The target was the DNA mimic protein DMP19 C-terminal domain-containing protein from Pseudomonadota, possibly just one domain of it.

Target sequence: MKGAGWTLDALSDEDQQLVALWRMEADINNGGFMQFQCNWGDPTCQLALRALQAMGAMQTHAILAGMRGLLDRLEDDPAIEELADLYDALSEDEQQALEAFEDAYFERPEDLARLGLLHFGAERL

Starting binder sequence: GEIEEVIARFARLFARLAEEDDFEEAAEEAVEDLSPAEQAELIAAVILFEMMIQWLLSQLADGEDEEDEEDYQDLLDTVQDSYRFLRRILRRLR

Predicted structure:
Amino acid sequence: MKGAGWTLDALSDEDQQLVALWRMEADINNGGFMQFQCNWGDPTCQLALRALQAMGAMQTHAILAGMRGLLDRLEDDPAIEELADLYDALSEDEQQALEAFEDAYFERPEDLARLGLLHFGAERL
Amino acid sequence: GEIEEVIARFARLFARLAEEDDFEEAAEEAVEDLSPAEQAELIAAVILFEMMIQWLLSQLADGEDEEDEEDYQDLLDTVQDSYRFLRRILRRLR
Repeated sequence: MKGAGWTLDALSDEDQQLVALWRMEADINNGGFMQFQCNWGDPTCQLALRALQAMGAMQTHAILAGMRGLLDRLEDDPAIEELADLYDALSEDEQQALEAFEDAYFERPEDLARLGLLHFGAERL
Repeated sequence: GEIEEVIARFARLFARLAEEDDFEEAAEEAVEDLSPAEQAELIAAVILFEMMIQWLLSQLADGEDEEDEEDYQDLLDTVQDSYRFLRRILRRLR
């Protein structure tokens, strides 16, 4: 599964952060945190965390970081190849924690479009 | 406020460029020759326009400021036109 045909390494750090935010929003809105992690992996998640911090979205940052922490136990698990595997690997308590993080994310504690435009958009003109 | 002015400046820049007959044709013909830096700017622009659309749609859905509704709709129409153009150009990158 390939993104826009770009290698992130070729982009500036700021553009890498912008792409990571785009991937985060598209996949979380479509299939939740697990879809985001399954499609793009930890490198994109770490870039998204940097982007959220850079634009001042610290509540959303804490939520994403909390979700990422649930996956520490599953790091490098070769049995996880697709989204269903990821959900199957989570315990009932971990699934409840994931749902709570998703609920918090969708409460939209920060206006990510506004913050993203102010941080990444104003400097490009 | 501030964000509306950022959106308006982007929309005016791309609308002015898109109104030039030579620009759209030249951009479509030149897209295959874009440098990696130029391709990155195109991708960044597409993402920023998506953020503009999302923000404007949220303002229209809230409905709290009816006096600004016409202005937000006008901005949204402009941003969507520019976005469709940029997405067409982006699809030709291969």

Nothing was measured in a lab: every structure and outcome here is a computed prediction.

The first mutant carried R94→Q at the binder's C-terminus, where the arginine had no stable contact with the target. With this swap, the design was predicted to bind more tightly. Q94 only grazed target K2, G3 and A4, while binder A44 picked up target R124 and binder E50 lost its packing on target W22. Removing a positive charge near the target's lysine may have helped, though such faint contacts explain little. This mutant became the baseline.

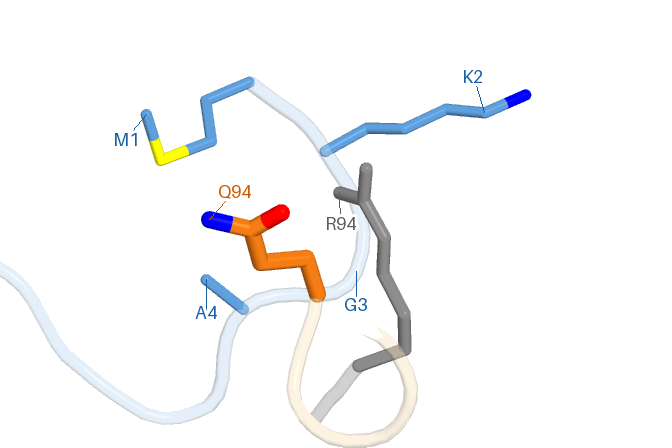
R94→Q near target M1, K2, G3 and A4, with the old binder overlaid on the new pose, the old side chain gray, the new one orange and target residues blue. Dashes in these pictures mark polar contacts in a single prediction; the description keeps to bonds found in a majority of the models.

E2→S changed a helix 1 glutamate that lay against target L118. Predicted binding strength seemed level with the baseline. The serine held no lasting contact, and binder I3 and A44 lost their contacts with target L118 and R124, respectively. The glutamate's packing at this edge was apparently dispensable. The baseline stayed as it was.

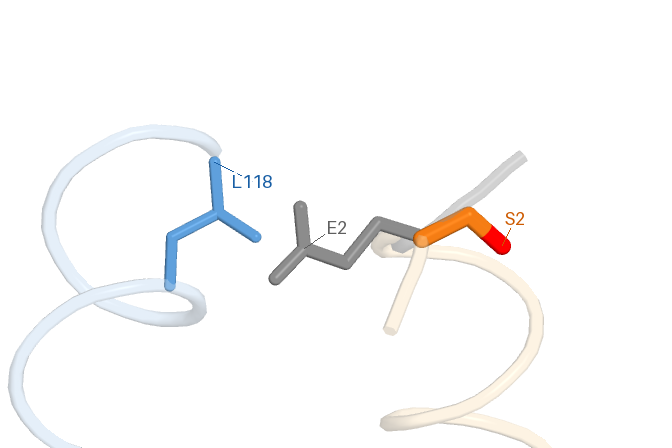
E2→S beside target L118.

Q39→Y replaced a helix 3 glutamine that hydrogen-bonded to the backbone of target W6. In the model, this mutant looked like a worse binder than the baseline. The tyrosine rested against W6 without that bond, suggesting that ring packing was a poor trade for an amide able to pair with the loop's backbone. Q39 was retained.

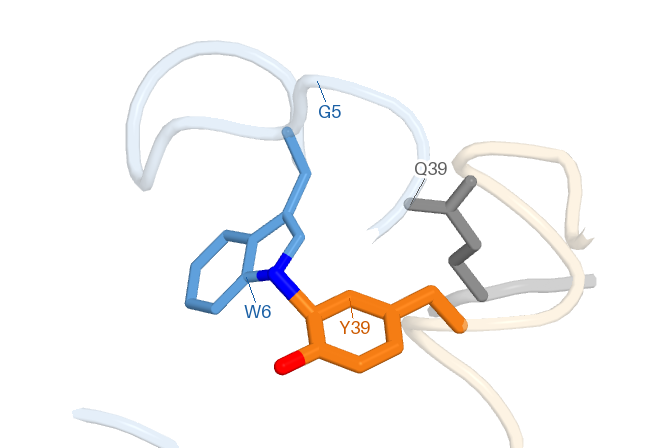
Q39→Y beside target G5 and W6.

F10→Y added a hydroxyl to a helix 1 ring that sat on target G121 and L125. Once it was introduced, the computed binding became tighter. Y10 packed on L125, and binder L48 lost contact with target R124. These contacts did not account for the gain, although a hydroxyl could suit a spot where the target's helix ends and backbone groups are available. The swap joined the baseline.

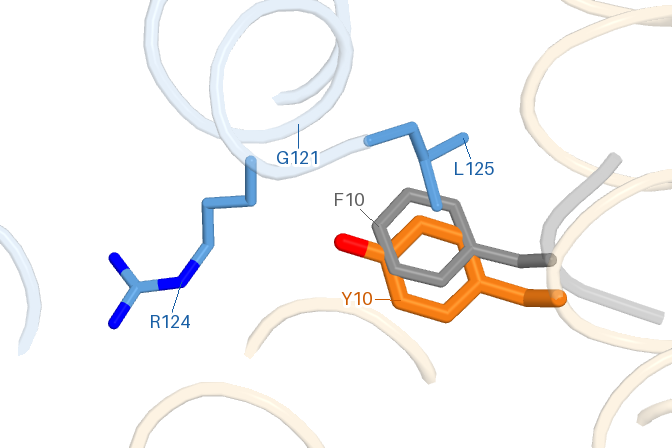
F10→Y with target G121, R124 and L125.

L93→H altered a helix 4 leucine that just brushed target G5. Expected binding strength fell below the baseline's. The histidine made no consistent target contact, while binder V6 gained one with target G121. So little contact was at stake that the cause may have lain within the binder, since histidine is more polar than leucine and less favorable in a helix. The swap was dropped.

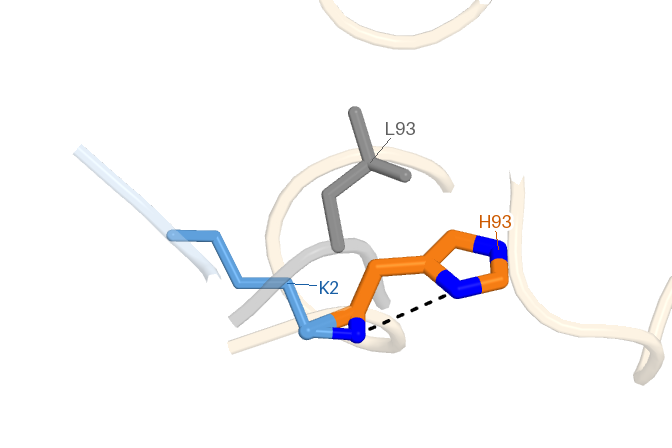
L93→H near target K2.

L90→I, also in helix 4, replaced a leucine in marginal contact with target W22. The mutant was modelled as a worse binder than the baseline. Isoleucine lost even that light touch. It branches closer to the backbone, which may have shortened its reach and suited the helix less well. L90 stayed.

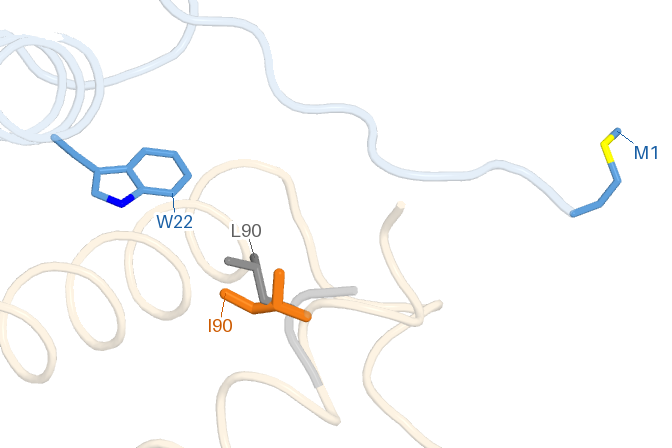
L90→I with target M1 and W22.

E41→D + E50→D shortened two acids in helix 3. E41 had formed a salt bridge with target R124, and E50 had both hydrogen-bonded to and packed on target W22. With the pair in place, the design was predicted to be a tighter binder. D41 kept the salt bridge, D50 only skimmed W22, and binder V46 now packed on that tryptophan. The shorter acids may have preserved the charge pairing while letting a nonpolar neighbor reach the ring, but neither swap could be credited alone. Both entered the baseline.

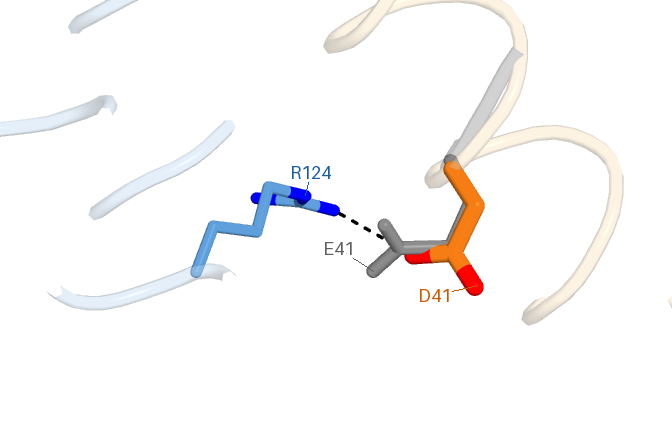
E41→D, one of the paired swaps, with target R124.

M52→A trimmed a helix 3 methionine that packed on target L117. Computed binding strength came out lower than for the baseline. Alanine still touched L117, and binder I7 gained a contact with it too. A methyl group probably could not fill the space the long methionine had occupied around this leucine. M52 was kept.

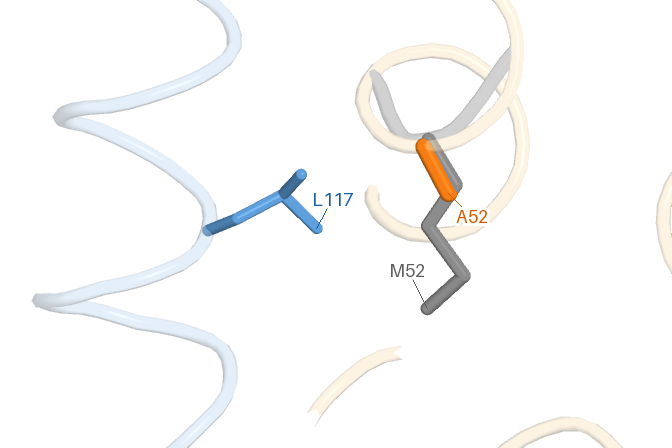
M52→A against target L117.

I3→T changed a helix 1 isoleucine that lay across target R114, L117 and L118. This mutant looked like a better binder than the baseline in the prediction. Threonine touched only R114, but binder I7 packed on L117 and binder W55 gained a hydrogen bond to target D111. A smaller, more polar residue at this edge may have let its neighbors settle more favorably. T3 was carried forward.

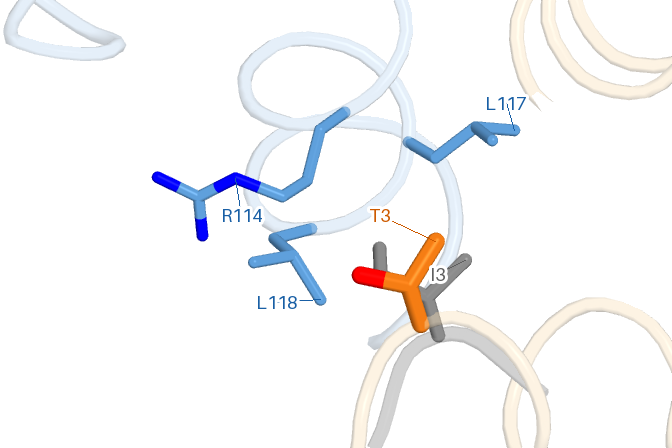
I3→T with target R114, L117 and L118.

M52→A was then tried on the baseline containing T3, where the methionine still rested on target L117. The swap made the design a much weaker predicted binder. A52 kept a contact with L117 and binder Q39 packed on target W6, but three interactions disappeared: binder V6 with target A122, binder V46 with target W22, and the salt bridge from binder D41 to target R124. Such scattered losses suggested that methionine's bulk helped seat the whole interface. The swap was again discarded.

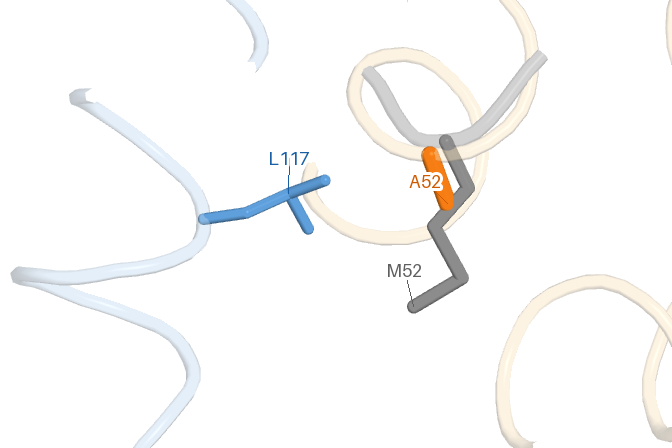
M52→A beside target L117, in the binder carrying T3.

W55→Y exchanged a helix 3 tryptophan that hydrogen-bonded to target D111 and packed on target R114. Modelled binding strength was about the same as the baseline's. Tyrosine kept the R114 packing without the hydrogen bond, so an aromatic face against the arginine seemed to matter more than the link to D111. The baseline kept W55.

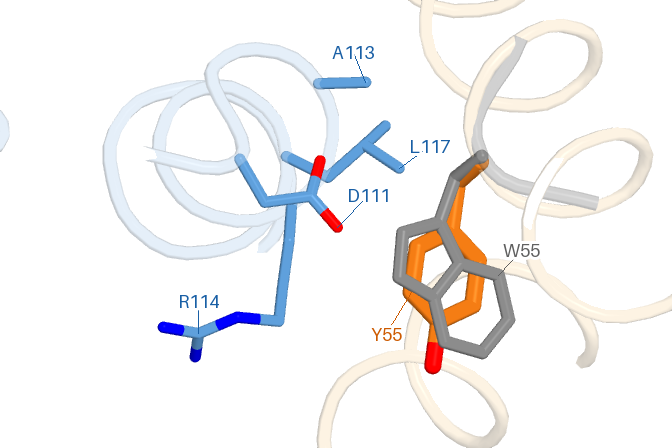
W55→Y with target D111, A113, R114 and L117.

V6→I enlarged a helix 1 valine that touched target A122. By prediction, the mutant was neither a better nor a worse binder than the baseline. Isoleucine reached target L118 as well as A122, while binder W55 lost its bond to target D111. There appeared to be room for one more carbon, but no net benefit from it. The swap was not adopted.

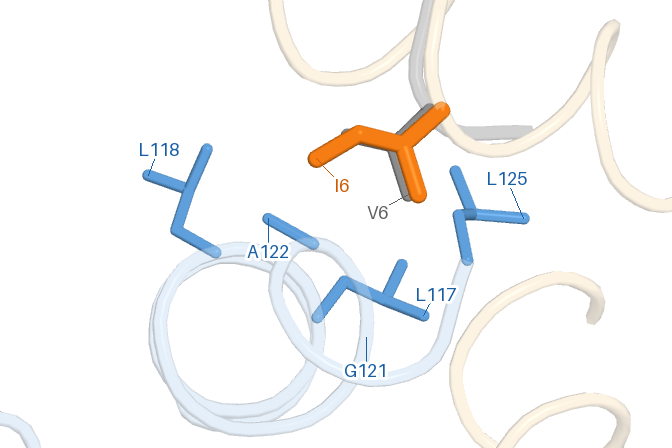
V6→I among target L117, L118, G121, A122 and L125.

Q54→E put a charge on a helix 3 residue that had only grazed target A113. After this swap, expected binding was neither tighter nor weaker. The glutamate packed on A113 but also lay near the like charge of target E25, and the two effects may have cancelled. Q54 remained.

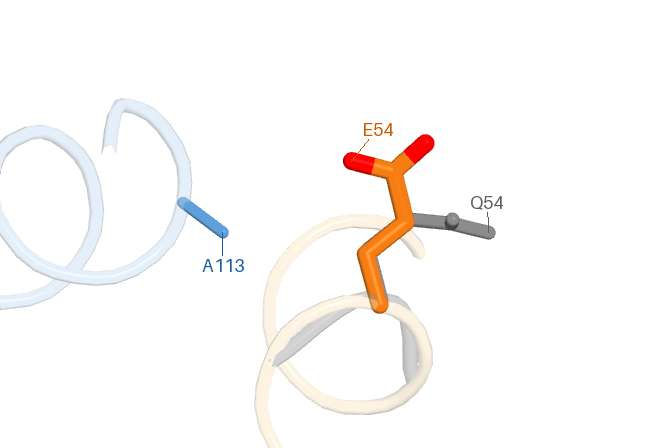
Q54→E beside target A113.

V6→F placed an aromatic ring where the valine met target A122. Predicted binding strength was far below the baseline's. The ring lay on target L117, G121 and L125 instead. Binder L48 gained contacts with target L117 and R124, and binder M51 with target L21, but binder R9 lost target L125 and binder Y10 lost target G121. A site that accepted valine or isoleucine was probably too tight for phenylalanine, which seemed to crowd out its neighbors. V6 was retained.

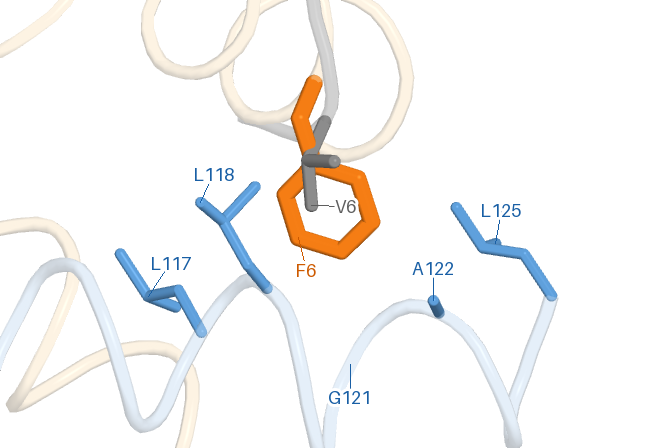
V6→F among target L117, L118, G121, A122 and L125.

M51→L changed a helix 3 methionine nestled against target A113, G116 and L117. The mutant looked on a par with the baseline in computed binding. Leucine kept all three contacts, and binder D50 gained a hydrogen bond to target W22. This patch seemed to accept either nonpolar side chain, given their similar size. The baseline was unchanged.

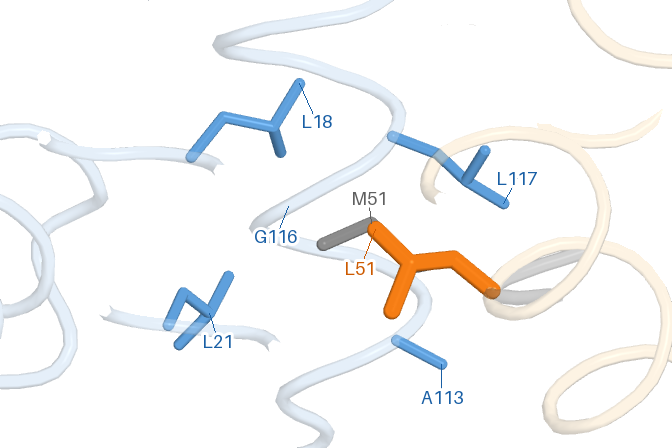
M51→L with target L18, L21, A113, G116 and L117.

A44→Q lengthened a helix 3 alanine that sat against target R124. With glutamine there, the design became a weaker binder in the model. Q44 hydrogen-bonded to target D15 and R124 and packed on target L18 and R124, so the added contacts did not explain the outcome. Fitting a larger polar group into a close approach may have cost more than its bonds returned. A44 stayed.

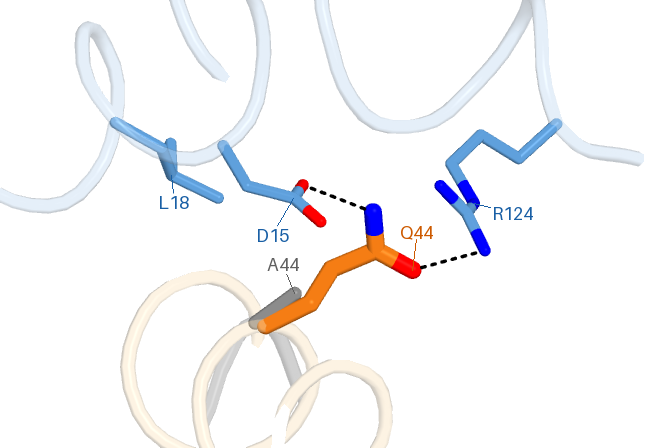
A44→Q with target D15, L18 and R124.

V6→I + R87→F combined swaps in helices 1 and 4. The valine had packed on target A122, and the arginine had no persistent target contact. Expected binding strength seemed level with the baseline. I6 again touched target L118 and A122, and F87 packed on target W22. Since V6→I alone had been neutral, the extra ring against W22 probably added little. Neither swap was kept.

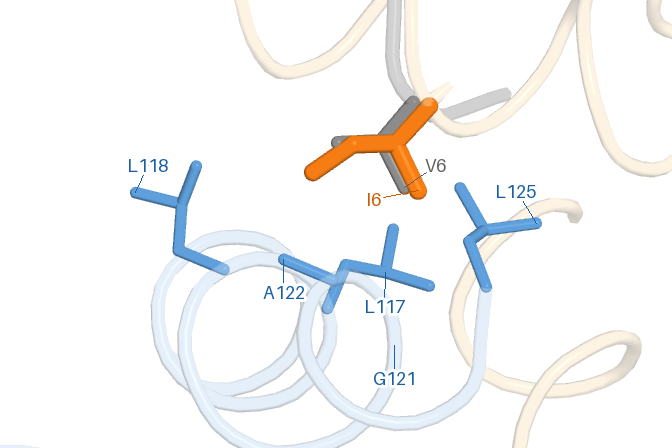
V6→I, from the double mutant, among target L117, L118, G121, A122 and L125.

I7→T + A40→L altered helices 1 and 3. I7 had packed on target L117, and A40 had lightly touched target L11, D15 and R124. This mutant was predicted to be a far worse binder than the baseline. T7 scarcely reached L117, L40 pressed on L11 and D15, the binder shifted on the target, and binder W55 lost its bond to target D111. Thinner nonpolar cover on L117, new bulk beside an acid, or both could have been responsible. Both swaps were left out.

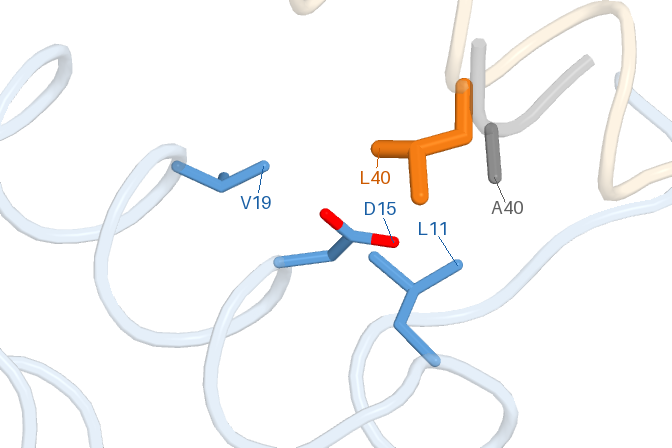
A40→L, one of the paired swaps, with target L11, D15 and V19.

The best design overall carried I3→T + F10→Y + E41→D + E50→D + R94→Q. It was predicted to bind far better than the starting design, with a confidently modelled interface in which binder Y10 also hydrogen-bonded to the backbone of target G121.

Final binder sequence: GETEEVIARYARLFARLAEEDDFEEAAEEAVEDLSPAEQADLIAAVILFDMMIQWLLSQLADGEDEEDEEDYQDLLDTVQDSYRFLRRILRRLQ

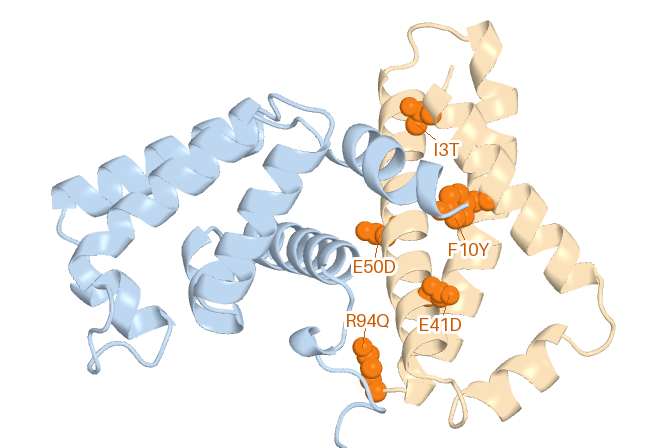
The final complex, with the target pale blue, the binder pale orange and side chains that differ from the start shown as orange spheres.

Taken together, the predictions favored a nonpolar face on binder helix 3, supported by helix 1. Binder I43, V46, I47 and L48 covered target W6, L18, V19, W22, F120 and G121, although none of those binder positions was varied. Target L117 was enclosed by binder I7, M51 and M52, with methionine or leucine acceptable at 51 and methionine clearly preferred to alanine at 52. Around this core, the models favored an aromatic residue at binder 55 against target R114, threonine at 3, valine or isoleucine at 6, and tyrosine at 10 by target G121 and L125. They also favored glutamine at binder 39 and 94, and aspartates at 41 and 50 as a pair, with D41 bridging to target R124.

The predictions argued against shrinking binder 52, putting phenylalanine at 6, glutamine at 44 or tyrosine at 39, replacing L90 with isoleucine or L93 with histidine, and combining I7→T + A40→L. Extra contacts alone did not reliably improve predicted binding; the models seemed to favor side chains sized to let their neighbors stay seated on the target.